Student: The target is a nucleotidyltransferase domain-containing protein from Bacteroidota.

Target sequence: MNNIISSNIEKIRLFFEMHKIERAFIFGSAVTGEFNEESDLDFLVRFQPDLDPLEKGELWWNLHDKLRDFFNREIDIVTENSLKNPYFIEELNETKELIYEKQD

Starting nanobody, numbered sequentially along the chain: DVQLVESGGGLVQPGGSLRLSCAASGRTFSLYVMGWFRQAPGKEREFIGAILVSGGPKYYALSEYGRFTISRDNSKNTLYLQMNSLRPEDTAVYYCAASEGPPGRRALLYDYWGQGTLVTVSS

A model of the two together, with the target as the first chain:
Amino acid sequence: MNNIISSNIEKIRLFFEMHKIERAFIFGSAVTGEFNEESDLDFLVRFQPDLDPLEKGELWWNLHDKLRDFFNREIDIVTENSLKNPYFIEELNETKELIYEKQD
Amino acid sequence: DVQLVESGGGLVQPGGSLRLSCAASGRTFSLYVMGWFRQAPGKEREFIGAILVSGGPKYYALSEYGRFTISRDNSKNTLYLQMNSLRPEDTAVYYCAASEGPPGRRALLYDYWGQGTLVTVSS
């Protein structure tokens, strides 16, 4: 697990919990080893089921802003249910690392 | 299906302003997000910002596009991009995009695209 994630894991988990995230992965440069101070942080998330679309959109915006402010860098959040390109899905499955999963 | 048609592009002097429009038609009640992208010559299509179709006046735009404002007229299913203090590097084809899924910065997350409108910023 990349040090920027592991060093901040408790805060990151709180952000995800507060935003009704069921599970989350990192992917991209944070996993592949080319990570530096200019790199984006890329997250793949799944929201809890049965959220109203408007609420999910607001949670996405707020989570994005909270993570960007916390890490002081560009954040990309991709939701699992918006994935449609099979080539991208395959690439994600090969490189993603699980960082949060809601228990219970 | 949903159809998107951009308009309002053209030639504008540096420092000028331009307002782009995107009219949506068809099964527009199924849309969740609308947004703007642009593609400069020789570059990849890049995200400017997006707005939730049912979320009121709130919108998300990348900080480097602070000169731009996104708005939507819900009664007409029309998305707007107000561009101020234009610079030659803003020259690009501007695309309207829409999705039935959650918002995101990546072009591949958007299901529907317009044909684009050319904006040229030049003396």
């Amino acid at each position: 697990m990349n040090n920027i994630i592991s060093s901040n894991i408790e805060k990151i988990r709180l952000f995800f919990e507060m935003h009704k995230i069921e599970r989350a992965f990192i992917f991209g440069s944070a996993v592949t080893g080319e990570f530096n101070e200019e790199s984006d942080l890329d997250f793949l998330v799944r929201f809890q089921p049965d959220l109203d679309p408007l609420e999910k959109g607001e949670l996405w915006w707020n989570l994005h802003d909270k993570l960007r402010d916390f890490f002081n860098r560009e954040i990309d959040i991709v939701t699992e249910n918006s994935l449609k390109n099979p080539y991208f899905i395959e690439e994600l499955n090969e490189t993603k690392e699980l960082i949060y999963e809601k228990q219970d | 299906d949903v159809q998107l048609v951009e308009s309002g592009g053209g030639l504008v002097q540096p420092g000028g302003s331009l307002r782009l429009s995107c009219a949506a038609s068809g099964r527009t009640f199924s849309l969740y997000v609308m947004g703007w992208f642009r593609q400069a010559p020789g570059k990849e299509r890049e995200f400017i910002g997006a707005i939730l179709v049912s979320g009121g006046p709130k919108y998300y735009a990348l900080s480097e596009y602070g000169r731009f404002t996104i708005s939507r007229d819900n009664s007409k299913n029309t998305l707007y991009l107000q561009m101020n203090s234009l610079r030659p590097e803003d020259t690009a084809v501007y695309y309207c995009a829409a999705s039935e899924g959650p918002p995101g910065r990546r072009a591949l997350l958007y299901d529907y695209w317009g044909q684009g409108t050319l904006v040229t910023v030049s003396s």

All structures and effects on binding here are computed estimates that no experiment has tested.

What does Pro102→Leu/Arg105→Lys do in the binder's CDR3 loop?

Tutor: Predicted affinity rises, and this becomes the baseline. Pro102 rests against target Thr79. Leucine also reaches target Trp60 and makes backbone hydrogen bonds to Thr79 and Ser82, perhaps helped by the backbone NH that proline lacks. Lys105 keeps arginine's bonds to target Glu74 and Ile75 and adds a backbone hydrogen bond to Asp76. The changes come together, so neither earns sole credit.

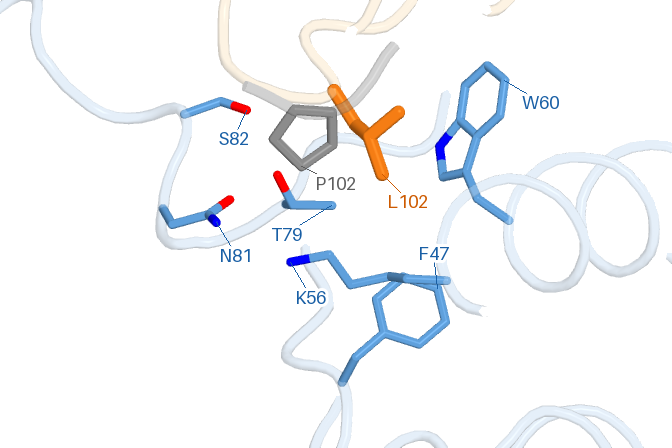
Pro102→Leu beside target Trp60, Thr79 and Ser82, with the old side chain gray, the new one orange and target residues blue. The close-ups each come from a single predicted structure, whose polar contacts are dashed; the text follows the consensus of the predictions, so the two can differ.

Student: What about Leu102→Asp/Arg106→Ser in the same loop?

Tutor: Predicted binding is reduced. Asp102 gains a salt bridge to target Lys56 but gives up Trp60. Serine is too short to replace Arg106, which pairs with target Asp42 and Asp76 and lies against Phe27 and Phe88. These losses probably outweigh the new bridge.

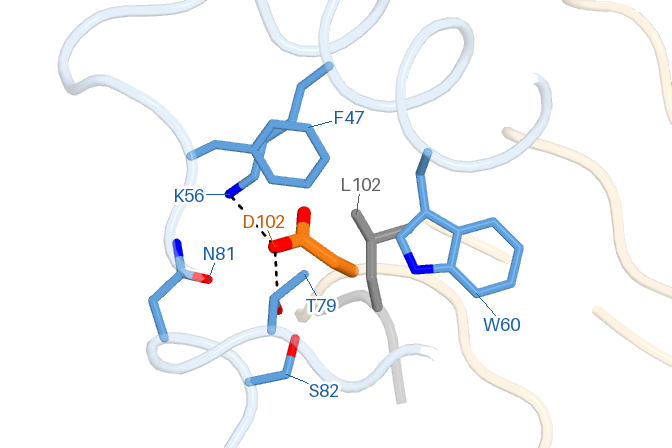
Leu102→Asp near target Lys56, Trp60 and Thr79.

Student: And Gly104→Phe, also in CDR3?

Tutor: It is far inferior by the score. Gly104 only brushes target Trp60, Asp76 and Ile77, and the variant cannot be placed reliably. There may be no room for a ring, or the loop may need glycine's flexibility.

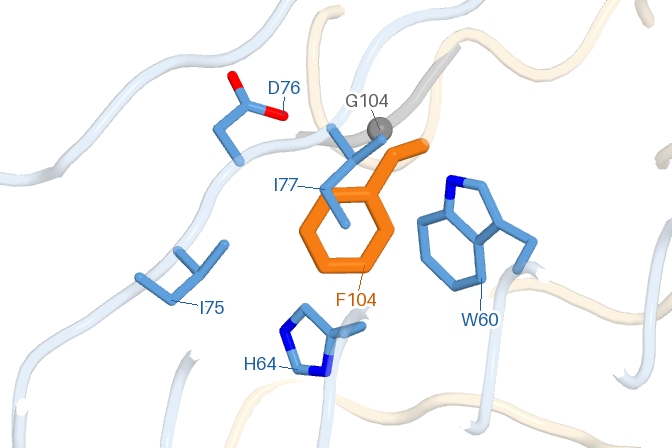
Gly104→Phe near target Trp60, Asp76 and Ile77.

Student: How does Tyr59→Met/Leu102→Gln/Lys105→Tyr fare, spanning CDR2 and CDR3?

Tutor: Predicted affinity falls. Tyr59 hardly meets target Trp61, whereas Leu102 packs against the target and Lys105 pairs with its Glu74. A polar side chain at 102 or the lost charge at 105 could be costly, but the modeled complex is too uncertain to tell.

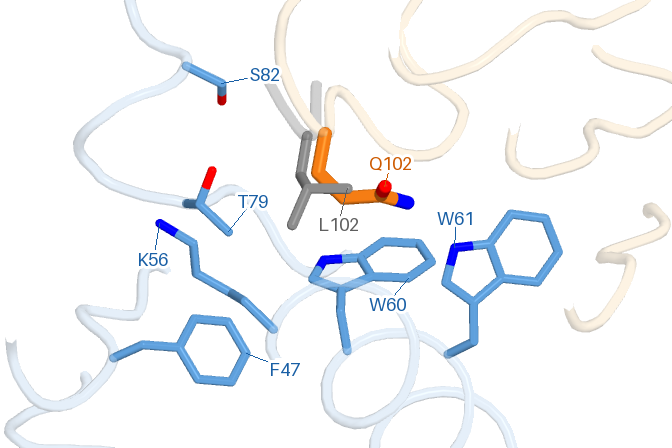
Leu102→Gln near target Trp60, Trp61 and Thr79.

Student: What comes of Leu52→His/Lys58→Tyr/Arg106→Val?

Tutor: The combination is predicted to be harmful. In the baseline's CDR2, Leu52 covers target Gly57 and Trp61, while Lys58 just grazes Trp61. No dependable arrangement emerges for the variant. Valine cannot form the salt bridges of Arg106, though any of the changes could contribute.

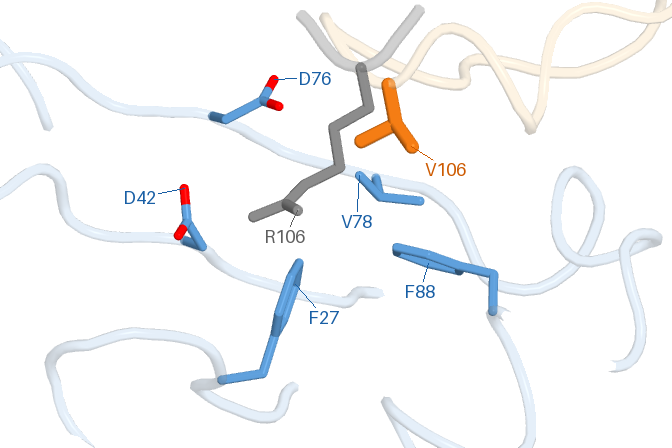
Arg106→Val near target Phe27, Asp42, Asp76 and Phe88.

Student: What does Pro103→Glu do in CDR3?

Tutor: It reduces predicted binding. Pro103 sits loosely by target Asp76, Ile77, Val78 and Ser82, and glutamate's placement is unclear, so contacts explain little. Proline may help shape the loop, or an acid may be unwelcome near Asp76.

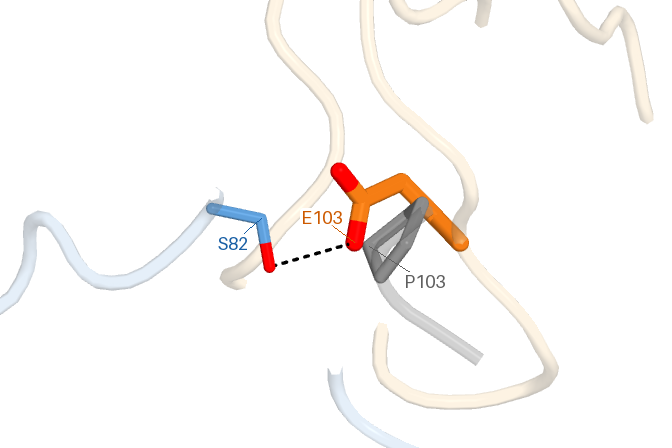
Pro103→Glu beside target Ser82.

Student: And Arg106→Tyr alone?

Tutor: Predicted affinity falls sharply, and no trustworthy binding geometry is found. Arginine suits this site because it can lie against the target's Phe27 and Phe88 while its positive tip meets Asp42 and Asp76. Tyrosine offers a ring without a charge, which suggests that packing alone is insufficient.

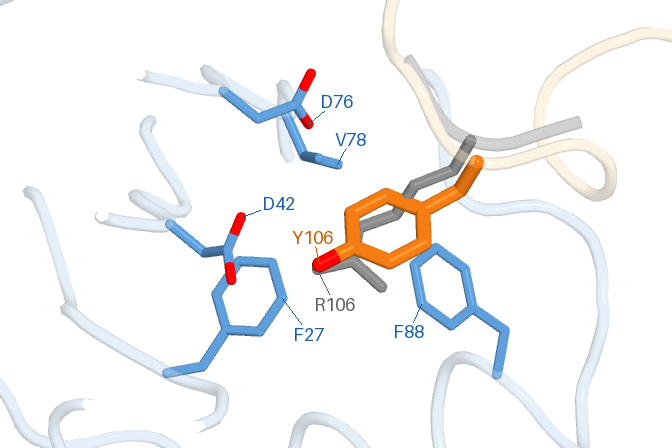
Arg106→Tyr near target Phe27, Asp42, Asp76 and Phe88.

Student: What happens with Lys105→Gly?

Tutor: The design is inferior by the score. Lysine forms a salt bridge with target Glu74 and hydrogen bonds with Ile75 and Asp76, while glycine holds no lasting contact. Binder Arg106 gains some packing against Asp76, apparently too little to compensate.

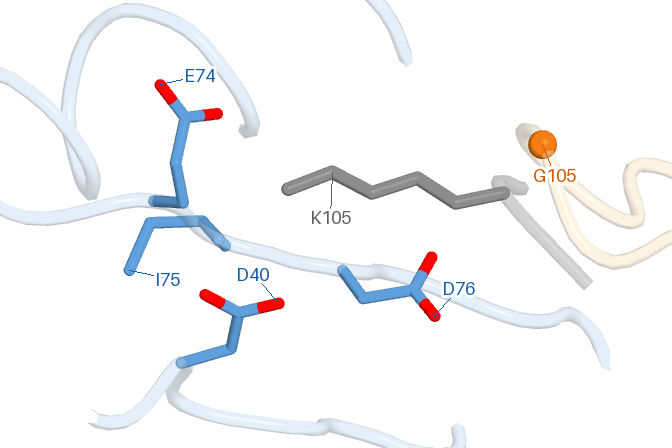
Lys105→Gly near target Glu74, Ile75 and Asp76.

Student: How about Gly101→Thr in CDR3?

Tutor: Predicted binding is improved, so Thr101 joins the baseline. Glycine scarcely reaches target Ser82. Threonine fits against Asn81 and Ser82 and hydrogen bonds to the latter, and binder Leu109 also settles against Ser82. A small hydroxyl-bearing side chain seems well matched to this polar patch.

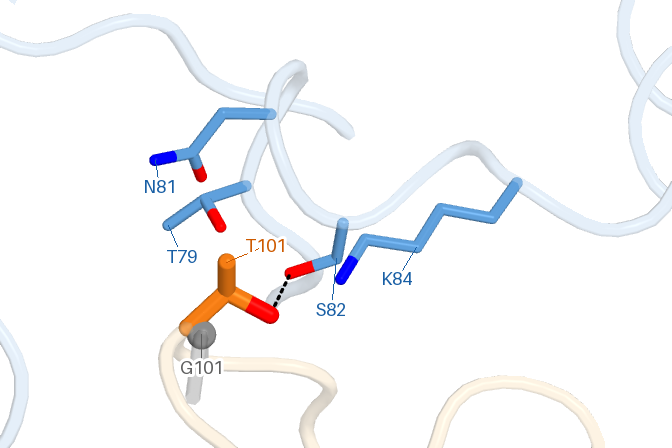
Gly101→Thr beside target Asn81 and Ser82.

Student: What follows from Ala50→Asp/Leu52→Gly/Leu109→Thr?

Tutor: This round is predicted to be very harmful. In CDR2, Ala50 lies at the edge of target Trp61 and Leu52 packs against it. In CDR3, Leu109 meets target Val78, Ser82 and Phe88. The variant has no reliable placement, but removing both leucines and adding a charge plausibly spoils these largely nonpolar contacts.

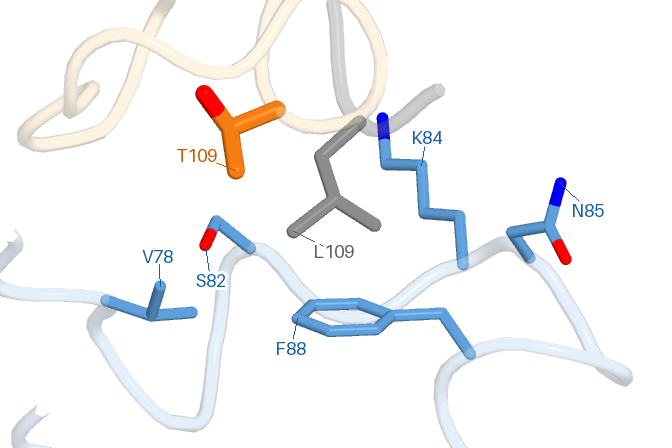
Leu109→Thr near target Val78, Ser82 and Phe88.

Student: And Leu52→Lys by itself?

Tutor: Predicted binding is greatly reduced. Lysine finds a salt bridge with target Glu58 but abandons leucine's packing against Gly57 and Trp61. Covering that nonpolar surface appears to be worth more than a charge pair, which must compete with water.

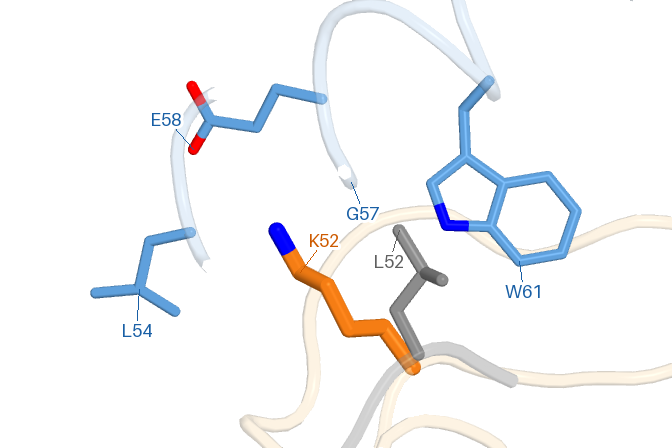
Leu52→Lys near target Gly57, Glu58 and Trp61.

Student: What does Gly104→Glu/Lys105→Asp give?

Tutor: A steep fall in predicted affinity. In the current baseline, both positions lie by target Asp76, and Lys105 pairs with target Asp40. The variant's binding geometry is unresolved, but repulsion between the new acids and this acidic surface is a reasonable explanation.

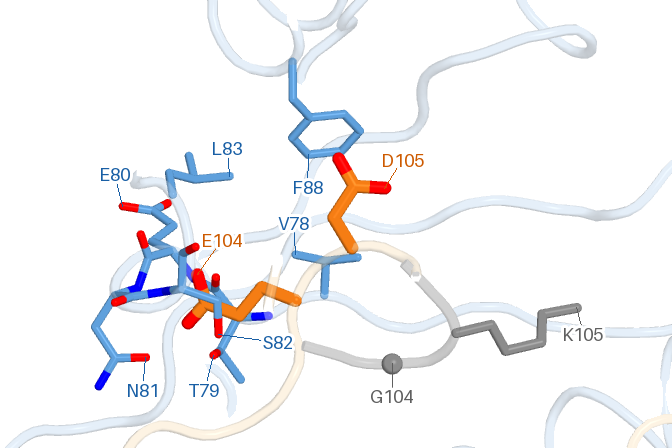
Gly104→Glu/Lys105→Asp laid onto the earlier design's pose, with target Val78, Thr79, Ser82 and Phe88 among the residues drawn.

Student: How does Tyr32→Asp/Ser54→Ile/Gly55→Pro do, across CDR1 and CDR2?

Tutor: It is far superior by the score, and all three changes enter the baseline. Ser54 only skims target Leu54, whereas isoleucine packs against both Pro53 and Leu54. Asp32 gives up most of tyrosine's contact with Pro53. Pro55 lightly touches Leu54, where glycine has no steady contact, and may stiffen the loop. In the binder's framework, Tyr60 gains contact with target Glu58, and Leu62 shifts from target Glu74 to Trp60 and Trp61. Added nonpolar packing is a plausible cause, but no single change is isolated.

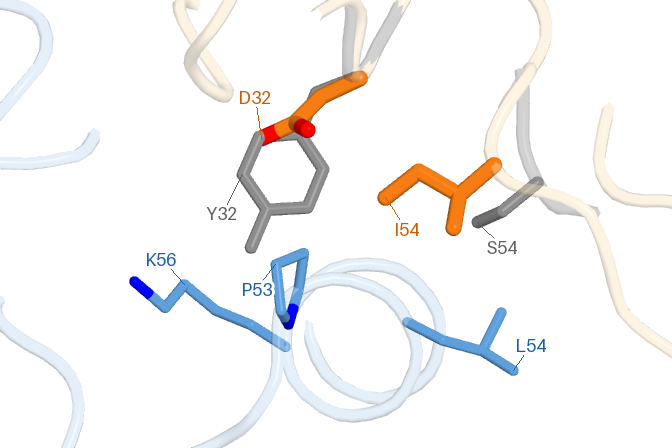
Tyr32→Asp/Ser54→Ile near target Pro53, Leu54 and Lys56.

Student: What about Leu102→Ser?

Tutor: Predicted affinity falls a long way. Leucine now packs against target Lys56, Gly57, Trp60 and Thr79, and serine retains only Thr79, with a hydrogen bond. Binder Thr101 and Lys105 also lose hydrogen bonds to the target, suggesting that leucine's bulk helps seat the surrounding loop.

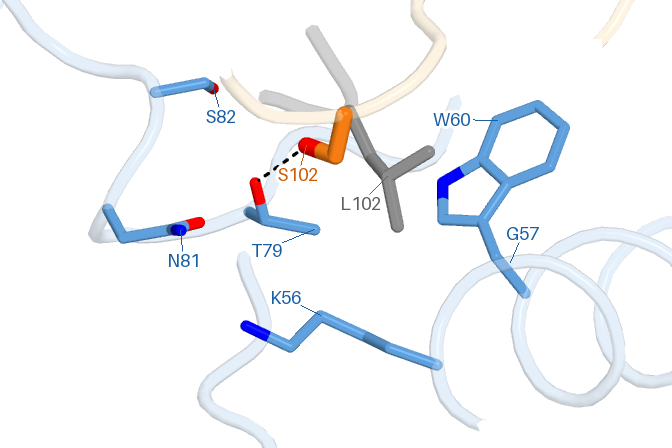
Leu102→Ser near target Lys56, Gly57, Trp60 and Thr79.

Student: And Gly56→Ile in CDR2?

Tutor: That change is predicted to be harmful. Isoleucine turns glycine's faint contact with target Leu54 into packing, but binder Leu52, Leu102 and Leu109 lose their contacts with target Trp61, Gly57 and Val78, respectively. The extra bulk may nudge the binder out of its fit.

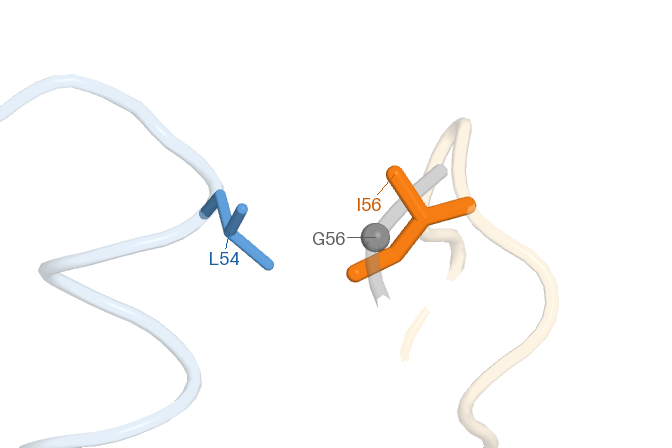
Gly56→Ile beside target Leu54.

Student: What is the result of Pro55→Lys/Leu102→Gln/Pro103→His?

Tutor: By the score, it is far inferior. Lys55, like proline, hardly touches target Leu54, and His103 packs closer to target Ser82. Gln102 keeps target Trp60 and hydrogen bonds to Trp61, but loses leucine's packing against Lys56, Gly57 and Thr79. That loss fits the earlier results at 102, although removing both prolines may also matter.

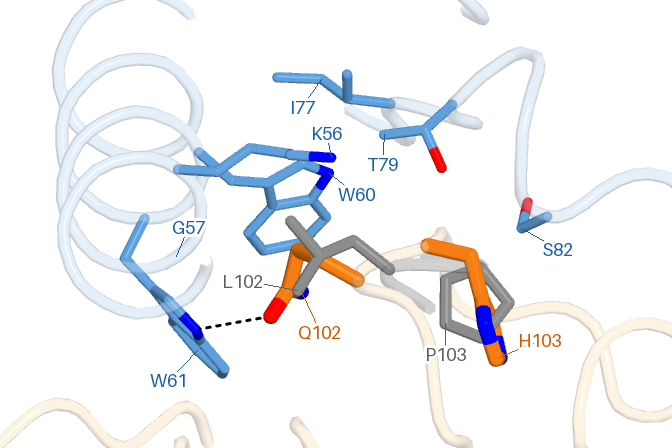
Leu102→Gln/Pro103→His near target Trp60, Trp61, Thr79 and Ser82.

Student: How does Leu109→Tyr fare?

Tutor: Predicted binding is reduced. Tyrosine keeps leucine's contacts with target Val78, Ser82 and Leu83 but loses Phe88. A long, flat ring probably fits this spot less well than a compact, branched side chain.

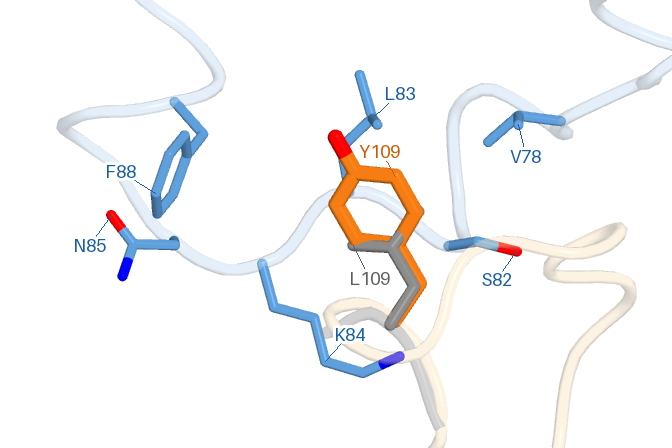
Leu109→Tyr near target Val78, Ser82, Leu83 and Phe88.

Student: Which design comes out best overall?

Tutor: The one carrying Tyr32→Asp/Ser54→Ile/Gly55→Pro/Gly101→Thr/Pro102→Leu/Arg105→Lys. Its predicted binding is greatly improved over the start, and its interface is modeled with confidence.

Final sequence: DVQLVESGGGLVQPGGSLRLSCAASGRTFSLDVMGWFRQAPGKEREFIGAILVIPGPKYYALSEYGRFTISRDNSKNTLYLQMNSLRPEDTAVYYCAASETLPGKRALLYDYWGQGTLVTVSS

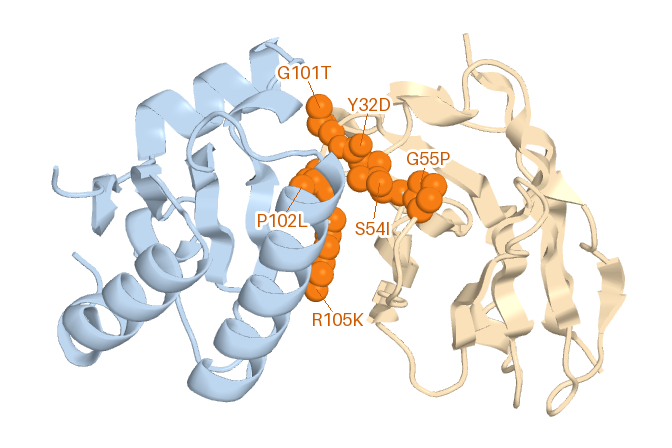
The whole final complex, with the target pale blue, the binder pale orange and side chains that differ from the start as orange spheres.

Student: So what does this target want from a binder?

Tutor: The predictions favor nonpolar cover along the target helix that carries Pro53, Leu54, Gly57, Trp60 and Trp61. Binder Leu52 and Leu102 have the clearest support, with Val33, Ile54, Tyr60 and Leu62 adding packing. Nearby, leucine at binder position 109 suits target Val78 and Phe88.

They also favor positive side chains at binder positions 105 and 106, facing target Glu74, Asp42 and Asp76, with Arg106 lying against aromatic rings as well. Threonine at binder position 101 suits target Asn81 and Ser82, and binder Asp111 pairs with target Lys84, though no round probes that pair.

The predictions disfavor trading the binder's packed leucines for polar or charged residues, even when a new salt bridge or hydrogen bond appears. They likewise argue against acids at binder positions 102 to 105, losing the charge at 105 or 106, and bulky replacements for binder Gly56, Gly104 or Leu109.